# Antibody Fv design against PrcB C-terminal from Marininema

Target sequence: MVSGSDRPSYRLISRGGEKQFHTSILEWVSSAKKERGVHVKEYEGFHYLLIAAGMKPNPGYRLVIEQVREDTVYIRELPPSEGMMTPQVVTYPYLLLRGKGSPPEVLDSITGKQITPSGPDP

Starting Fv, with each chain numbered sequentially: VH: QVQLQQSGAELAKPGASVNLSCKASGYTFTSYSMHWVKQRPGQGLEWIGYINPRFDFISYNQQFKDKATLTADKSSSTAYMQLSRLTYEDSSVYYCARIVLPTKRYSYSKNVWGTGTTVTVSS VL: DVLMTQIPLSLPVSLGDQASISCRSSQNLQNSNGNTLLEWYLQKPGQSPKLLIYKASNRASGVPDRFSGSGSGTDFTLKISRVEAEDLGVYYCFQTRPSSLTFGSGTKLEIK

Backbone model:
Amino acid sequence: MVSGSDRPSYRLISRGGEKQFHTSILEWVSSAKKERGVHVKEYEGFHYLLIAAGMKPNPGYRLVIEQVREDTVYIRELPPSEGMMTPQVVTYPYLLLRGKGSPPEVLDSITGKQITPSGPDP
Amino acid sequence: QVQLQQSGAELAKPGASVNLSCKASGYTFTSYSMHWVKQRPGQGLEWIGYINPRFDFISYNQQFKDKATLTADKSSSTAYMQLSRLTYEDSSVYYCARIVLPTKRYSYSKNVWGTGTTVTVSS
Amino acid sequence: DVLMTQIPLSLPVSLGDQASISCRSSQNLQNSNGNTLLEWYLQKPGQSPKLLIYKASNRASGVPDRFSGSGSGTDFTLKISRVEAEDLGVYYCFQTRPSSLTFGSGTKLEIK
Repeated sequence: MVSGSDRPSYRLISRGGEKQFHTSILEWVSSAKKERGVHVKEYEGFHYLLIAAGMKPNPGYRLVIEQVREDTVYIRELPPSEGMMTPQVVTYPYLLLRGKGSPPEVLDSITGKQITPSGPDP
Repeated sequence: QVQLQQSGAELAKPGASVNLSCKASGYTFTSYSMHWVKQRPGQGLEWIGYINPRFDFISYNQQFKDKATLTADKSSSTAYMQLSRLTYEDSSVYYCARIVLPTKRYSYSKNVWGTGTTVTVSS
Repeated sequence: DVLMTQIPLSLPVSLGDQASISCRSSQNLQNSNGNTLLEWYLQKPGQSPKLLIYKASNRASGVPDRFSGSGSGTDFTLKISRVEAEDLGVYYCFQTRPSSLTFGSGTKLEIK
């Protein structure tokens, strides 16, 4: 027998949508995104999960969610499209999820490994 | 007990759309992915895609992304698939399935399948 | 996309025979946490598919021990040590890499 009819979800927060949250979350996102890896912060019963690619040399680099499973989010780092012209401006690509309950595992969809601070520089 | 109740057979004309439903019971609908699978008569299984209500995430087989639209209604624990611009090649049985695949934290797999909905496209 | 090649497409047998079905993927199905991203399903006539094997070699609940799966990397095999009438139907491999999900083309196990 499955208990309850609804369970807490983890939802992807649109780019810039973090501005609707408390200032402490905004400050945390600004700081944590600079360090490659997965960061978790709890605030008022919610878990905020920040998936950070770390520093990238231009804004053509992106992170996307490629697949999910019940307890796992698979991400992929995408380089700039071939032939894309981008400004030479450092960026810090990230994904932000918000939810309740145990945070999901976050893995690279290609390698199956966690994103770590020792990832390669572009 | 876990059950997936699929909607009844559909008869449609070419160019039309149909909506298929899959009502889940016996488990927490929002905790698991719901997959959709096509099987033409006498043919193999084709994975269409899934919707995961926990993360509000949808993944499609690229071959179906212009054919199928997956949605879910959490309040009624029902997954839906709309098939659009029907052709004779869309005549098939369509299954919904709750498929739980192994992850780093879970070492097993398990599934529950609906009994299928037959869609017949004819003039 | 991951291509799955299944051989043979049809496998005629007599009851009591051993049966062997092969599945090959275009990409490695091993991951770093030890999970092999391959499953086997049986669809009996008129029924929904049923999971037989997960992680290439683990029998699902209620599956008789005459079914065994093996293989790693890109090459996988399902064996039935002694075919019974209830084993007849179509067998599918199913790859579960995070980038995409793909069924094999199927192998019909049928009486000679």

All structures and binding outcomes here are computed predictions, with no experimental measurement behind them.

## Round 1: VH R54->W + VL N35->L

Following VH R54->W + VL N35->L, the complex is predicted to be far less stable than with the starting design, our first reference. The variant has no reliable pose.

Binder residues carry a VH or VL prefix; the rest are the target's. In CDR-H2, VH R54 hydrogen-bonds through its main chain to S9 and Y10, and through its side chain to the backbone of E70 and S102. Tryptophan cannot reproduce arginine's flexible reach, a plausible reason for the loss. VL N35 has no lasting contact, but its swap cannot be ruled out.

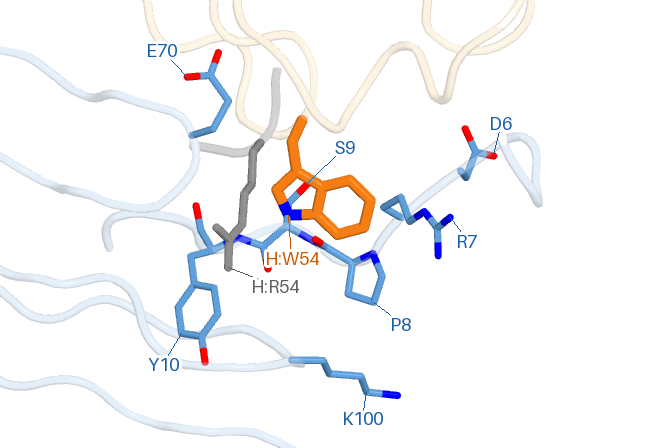
VH R54->W overlaid on the earlier pose near S9, Y10 and E70, with the old side chain gray, the new one orange and target residues blue. These views use one predicted model apiece and draw its polar contacts as dashes; the discussion ignores those that don't recur across predictions.

## Round 2: VH S33->E + VL N33->S

Carrying VH S33->E + VL N33->S, the binder is predicted to underperform the reference by a wide margin. VH S33, in CDR-H1, hydrogen-bonds through its backbone to E70, while VL N33 makes no consistent contact. The variant settles into no dependable pose, so the contacts cannot tell us which swap matters, or why.

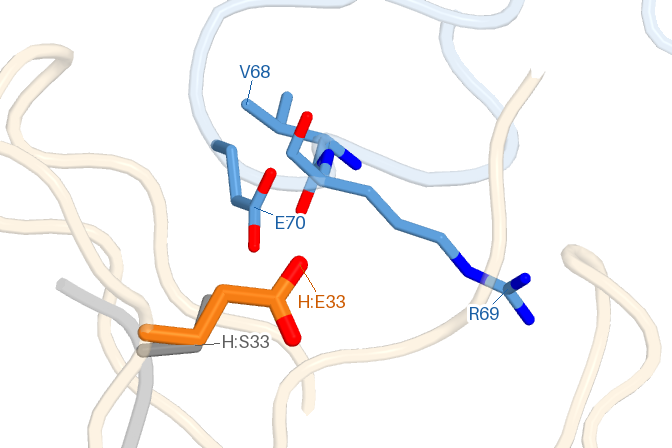
VH S33->E with target V68, R69 and E70.

## Round 3: VH T30->S

VH T30->S is expected to make the binder more potent than the reference. This CDR-H1 threonine only grazes R7, and serine, one methyl group smaller, keeps no persistent contact. The contacts do not explain the gain. This design becomes the reference.

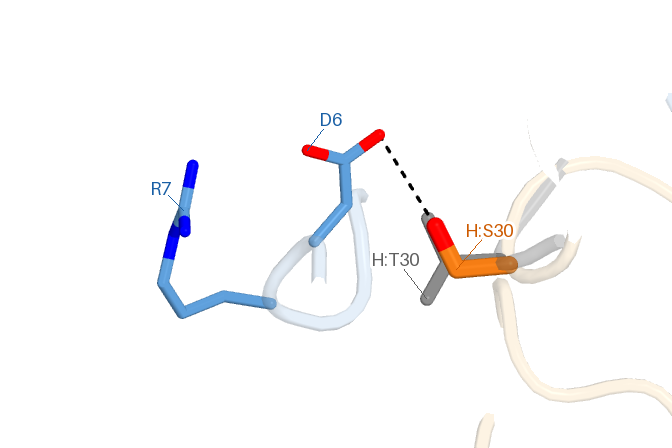
VH T30->S with target D6 and R7.

## Round 4: VH L101->Y + VH P102->F

With VH L101->Y + VH P102->F, the modelled binder falls far short of the reference. In CDR-H3, VH L101 rests against R69 and VH P102 brushes it; after the swaps, no trustworthy pose emerges. The aromatic rings may crowd this spot, or removing proline may loosen the loop.

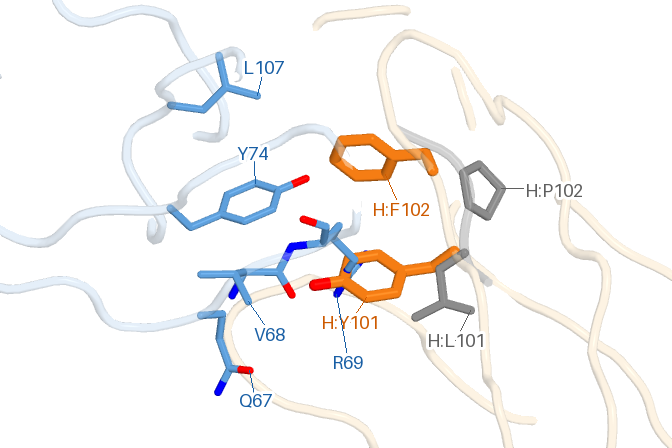
VH L101->Y + VH P102->F overlaid on the earlier pose near target V68, R69 and Y74.

## Round 5: VH F55->L

If VH F55->L is tested, predictions put it far behind the reference. The CDR-H2 phenylalanine lies against Y10, V68, V73 and P104, a largely hydrophobic patch. Leucine keeps Y10 and V68 and adds R11, but misses V73 and P104.

The pose moves. VH R105 gains a salt bridge to D71, while the hydrogen bond from VH S33 to E70 and those from VH R54 to Y10 and S102 disappear. Hydrophobicity alone seems insufficient: the patch probably needs the breadth of a ring.

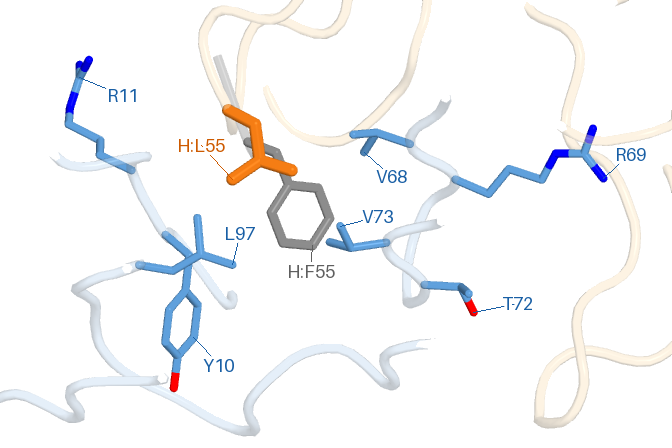
VH F55->L with target Y10, R11, V68 and V73.

## Round 6: VH T103->P

Following VH T103->P, the computed complex is less stable than the reference. This CDR-H3 threonine contacts R69 and hydrogen-bonds to D71. Proline, with neither a hydroxyl nor a backbone NH to donate, sits against T72 and Y74 instead.

VH R54 gains a salt bridge to D71, but both it and VH S33 lose their hydrogen bonds to E70. A weaker hold on the E70–D71 loop is a likely cost.

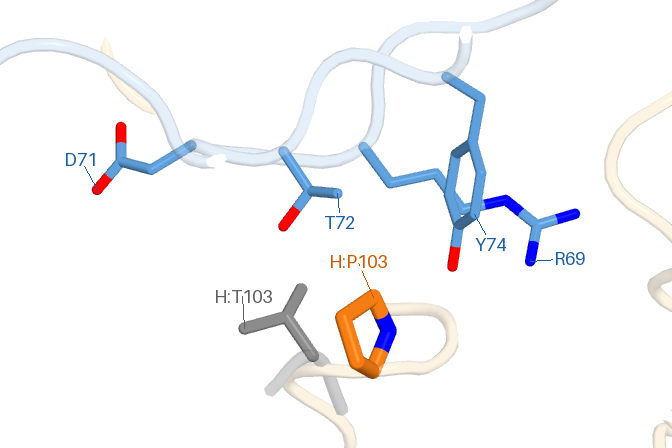
VH T103->P with target R69, D71, T72 and Y74.

## Round 7: VH L101->Y + VL R97->L

The binder carrying VH L101->Y + VL R97->L is predicted to bind much more weakly than the reference, and it has no credible pose. Beforehand, VH L101 leans on R69, and VL R97 in CDR-L3 just reaches R69 and I110. The tyrosine is shared with round 4, suggesting it fits poorly beside R69, although neither round isolates it.

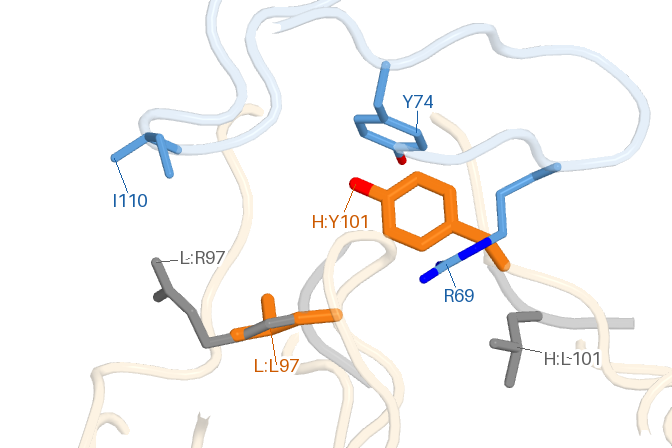
VH L101->Y + VL R97->L overlaid on the earlier pose near target R69, Y74 and I110.

## Round 8: VH I99->A

VH I99->A is expected to leave the binder less potent than the reference. The isoleucine has only marginal contact with E70. With alanine, the binder repositions: VH A99 meets S3 and VH Y32 meets S5, while the VH S33 bond to E70 and the VH R54 bond to S102 are lost. The larger side chain may support CDR-H3 from within, a role its target contacts would not reveal.

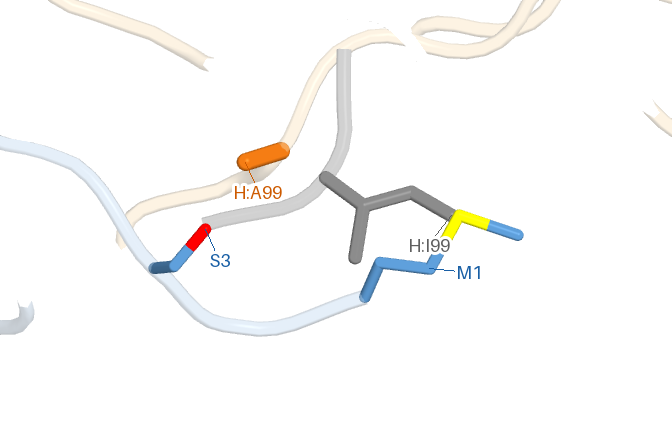
VH I99->A near target M1 and S3, with the old binder overlaid on the new pose.

## Round 9: VH R54->W + VL P98->S

With VH R54->W + VL P98->S, modelled binding is far below the reference, and no pose is reliable. The swaps replace the arginine that bonds to S9, Y10, E70 and S102, and a CDR-L3 proline that sits against Y74 and S109. The echo of round 1 casts suspicion on tryptophan, but losing the rigid proline could also contribute.

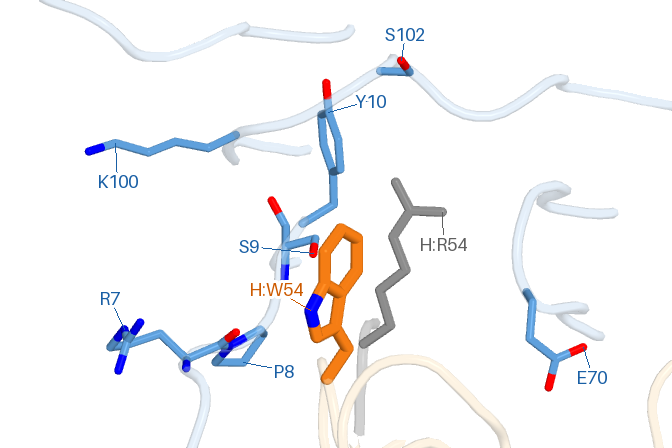
VH R54->W overlaid on the earlier pose near target S9, Y10, E70 and S102.

## Round 10: VH S33->E + VH P53->E

If VH S33->E + VH P53->E is tested, it is predicted to come out ahead of the reference. Where VH S33 hydrogen-bonds to E70, the longer glutamate forms a salt bridge with R69 and bonds to the E70 backbone, despite lying near that residue's like charge. In CDR-H2, VH P53 skims P8, and its replacement skims R11.

The pose adjusts. VH S31 gains a hydrogen bond to R7, VH N52 bonds to the E70 backbone, and VH Y50 packs against R69, while VH Y32 leaves E70.

The salt bridge is an attractive explanation, yet the same glutamate appears in the much poorer design of round 2. Its effect may depend on the accompanying swaps, so the credit belongs to the pair. Both join VH T30->S in the new reference.

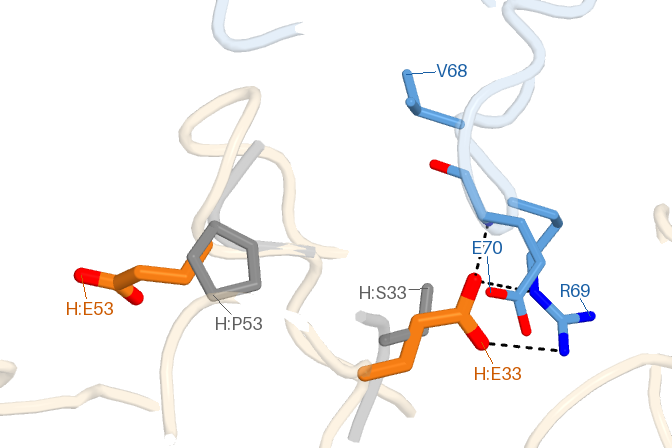
VH S33->E + VH P53->E with target V68, R69 and E70.

## Round 11: VH Y50->I

Following VH Y50->I, the predicted complex is much less stable than the reference. This CDR-H2 tyrosine hydrogen-bonds to Q67 and the V68 backbone while packing against V68 and R69. Isoleucine hardly reaches Q67. The binder shifts, losing the bonds from VH S31 to R7 and VH E33 to E70. This strand appears to suit a long aromatic side chain with a polar tip.

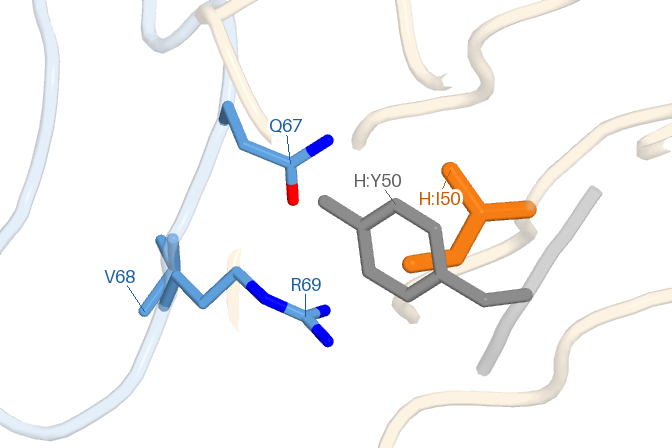
VH Y50->I with target Q67, V68 and R69.

## Round 12: VH Y32->H + VH S59->N

Carrying VH Y32->H + VH S59->N, the binder is expected to underperform the reference substantially. VH Y32 in CDR-H1 contacts M1, whereas histidine only grazes E70. In CDR-H2, asparagine preserves the serine's hydrogen bond to Q67 and adds packing there.

The pose changes, however, costing the bonds from VH S31 to R7 and VH R54 to E70. Either swap could be responsible, and keeping a local bond does not guarantee keeping the wider interface.

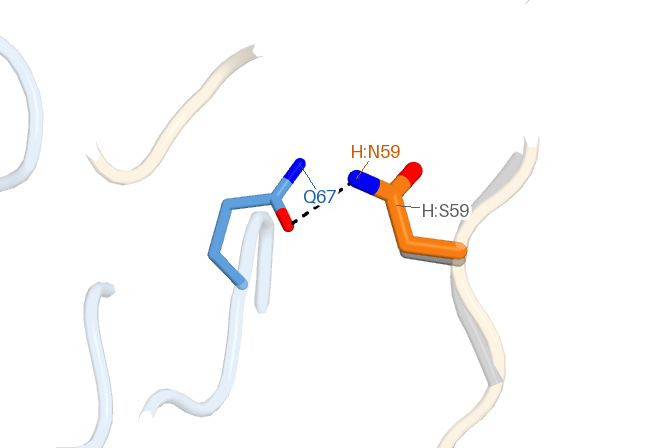
VH S59->N with target Q67.

## Round 13: VL T96->A

VL T96->A is predicted to leave the binder about as potent as the reference. By now this CDR-L3 threonine only brushes R69, and alanine has no stable contact. VH R54 loses packing on S9 and VH L101 on E70, with little apparent cost. The threonine side chain seems dispensable, but the reference is unchanged.

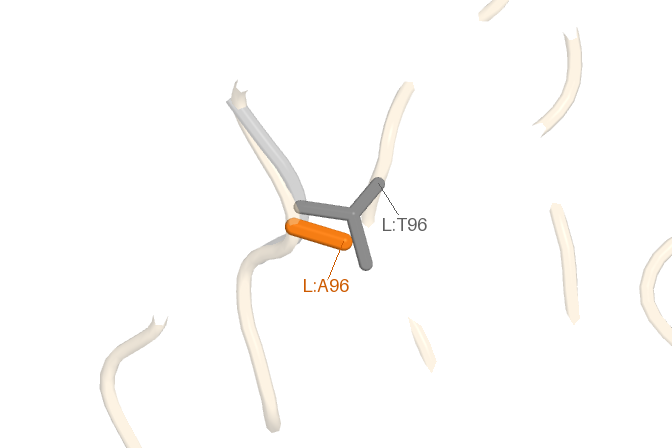
VL T96->A, with no target residue close enough to be drawn.

## Round 14: VL S32->A

With VL S32->A, the modelled binder performs like the reference. The CDR-L1 serine hydrogen-bonds to the G112 backbone, and alanine packs against G112 instead. That bond probably adds little, perhaps because water competes for it. The swap is not carried forward.

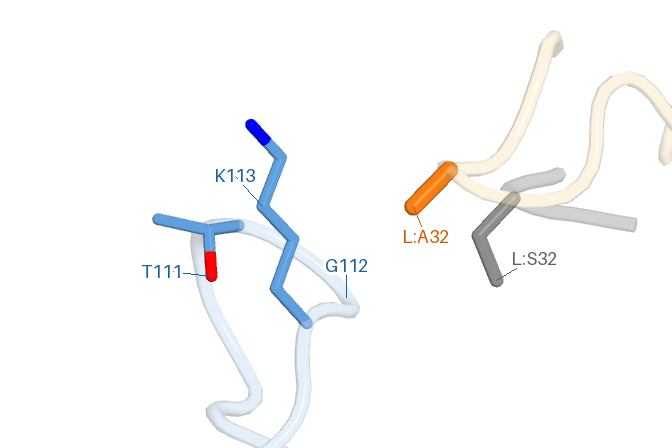
VL S32->A with target T111, G112 and K113.

## The final design and what this target wants

The best design is that of round 10, combining VH T30->S + VH S33->E + VH P53->E. Its interface is modelled with confidence, and it is predicted to bind far better than the start.

Final sequence: VH: QVQLQQSGAELAKPGASVNLSCKASGYTFSSYEMHWVKQRPGQGLEWIGYINERFDFISYNQQFKDKATLTADKSSSTAYMQLSRLTYEDSSVYYCARIVLPTKRYSYSKNVWGTGTTVTVSS VL: DVLMTQIPLSLPVSLGDQASISCRSSQNLQNSNGNTLLEWYLQKPGQSPKLLIYKASNRASGVPDRFSGSGSGTDFTLKISRVEAEDLGVYYCFQTRPSSLTFGSGTKLEIK

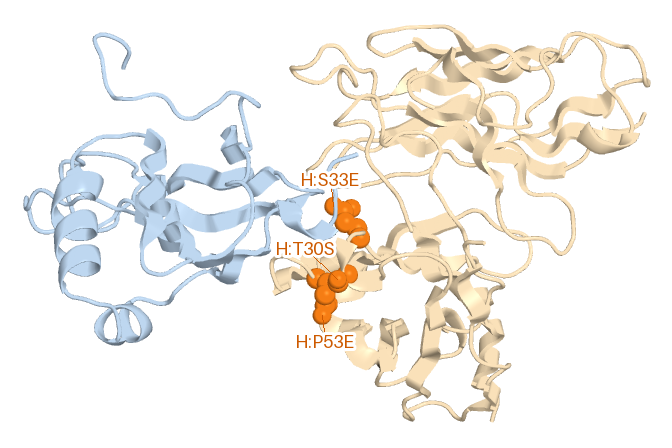
The final complex, with the target pale blue, the binder pale orange and side chains that differ from the start as orange spheres.

The predictions favor a VH-led interface over the I65–R69 strand, the adjoining E70–D71 loop and R7–R11. They favor a broad ring at VH 55 for the hydrophobic patch, tyrosine at VH 50 for packing and hydrogen bonding, and keeping arginine at VH 54 to reach backbone groups and D71. VH F57 adds packing along I65–V68. Glutamate at VH 33 complements R69, though it is favored only alongside VH E53 and VH S30.

In CDR-H3, the predictions favor retaining bulk at VH 99, leucine at VH 101 and threonine at VH 103. VL 32 and VL 96 each tolerate alanine. They disfavor aliphatic replacements for VH Y50 or VH F55 and proline at VH 103. On the weaker evidence of paired swaps, they also argue against tryptophan at VH 54, tyrosine at VH 101, and VH H32 together with VH N59.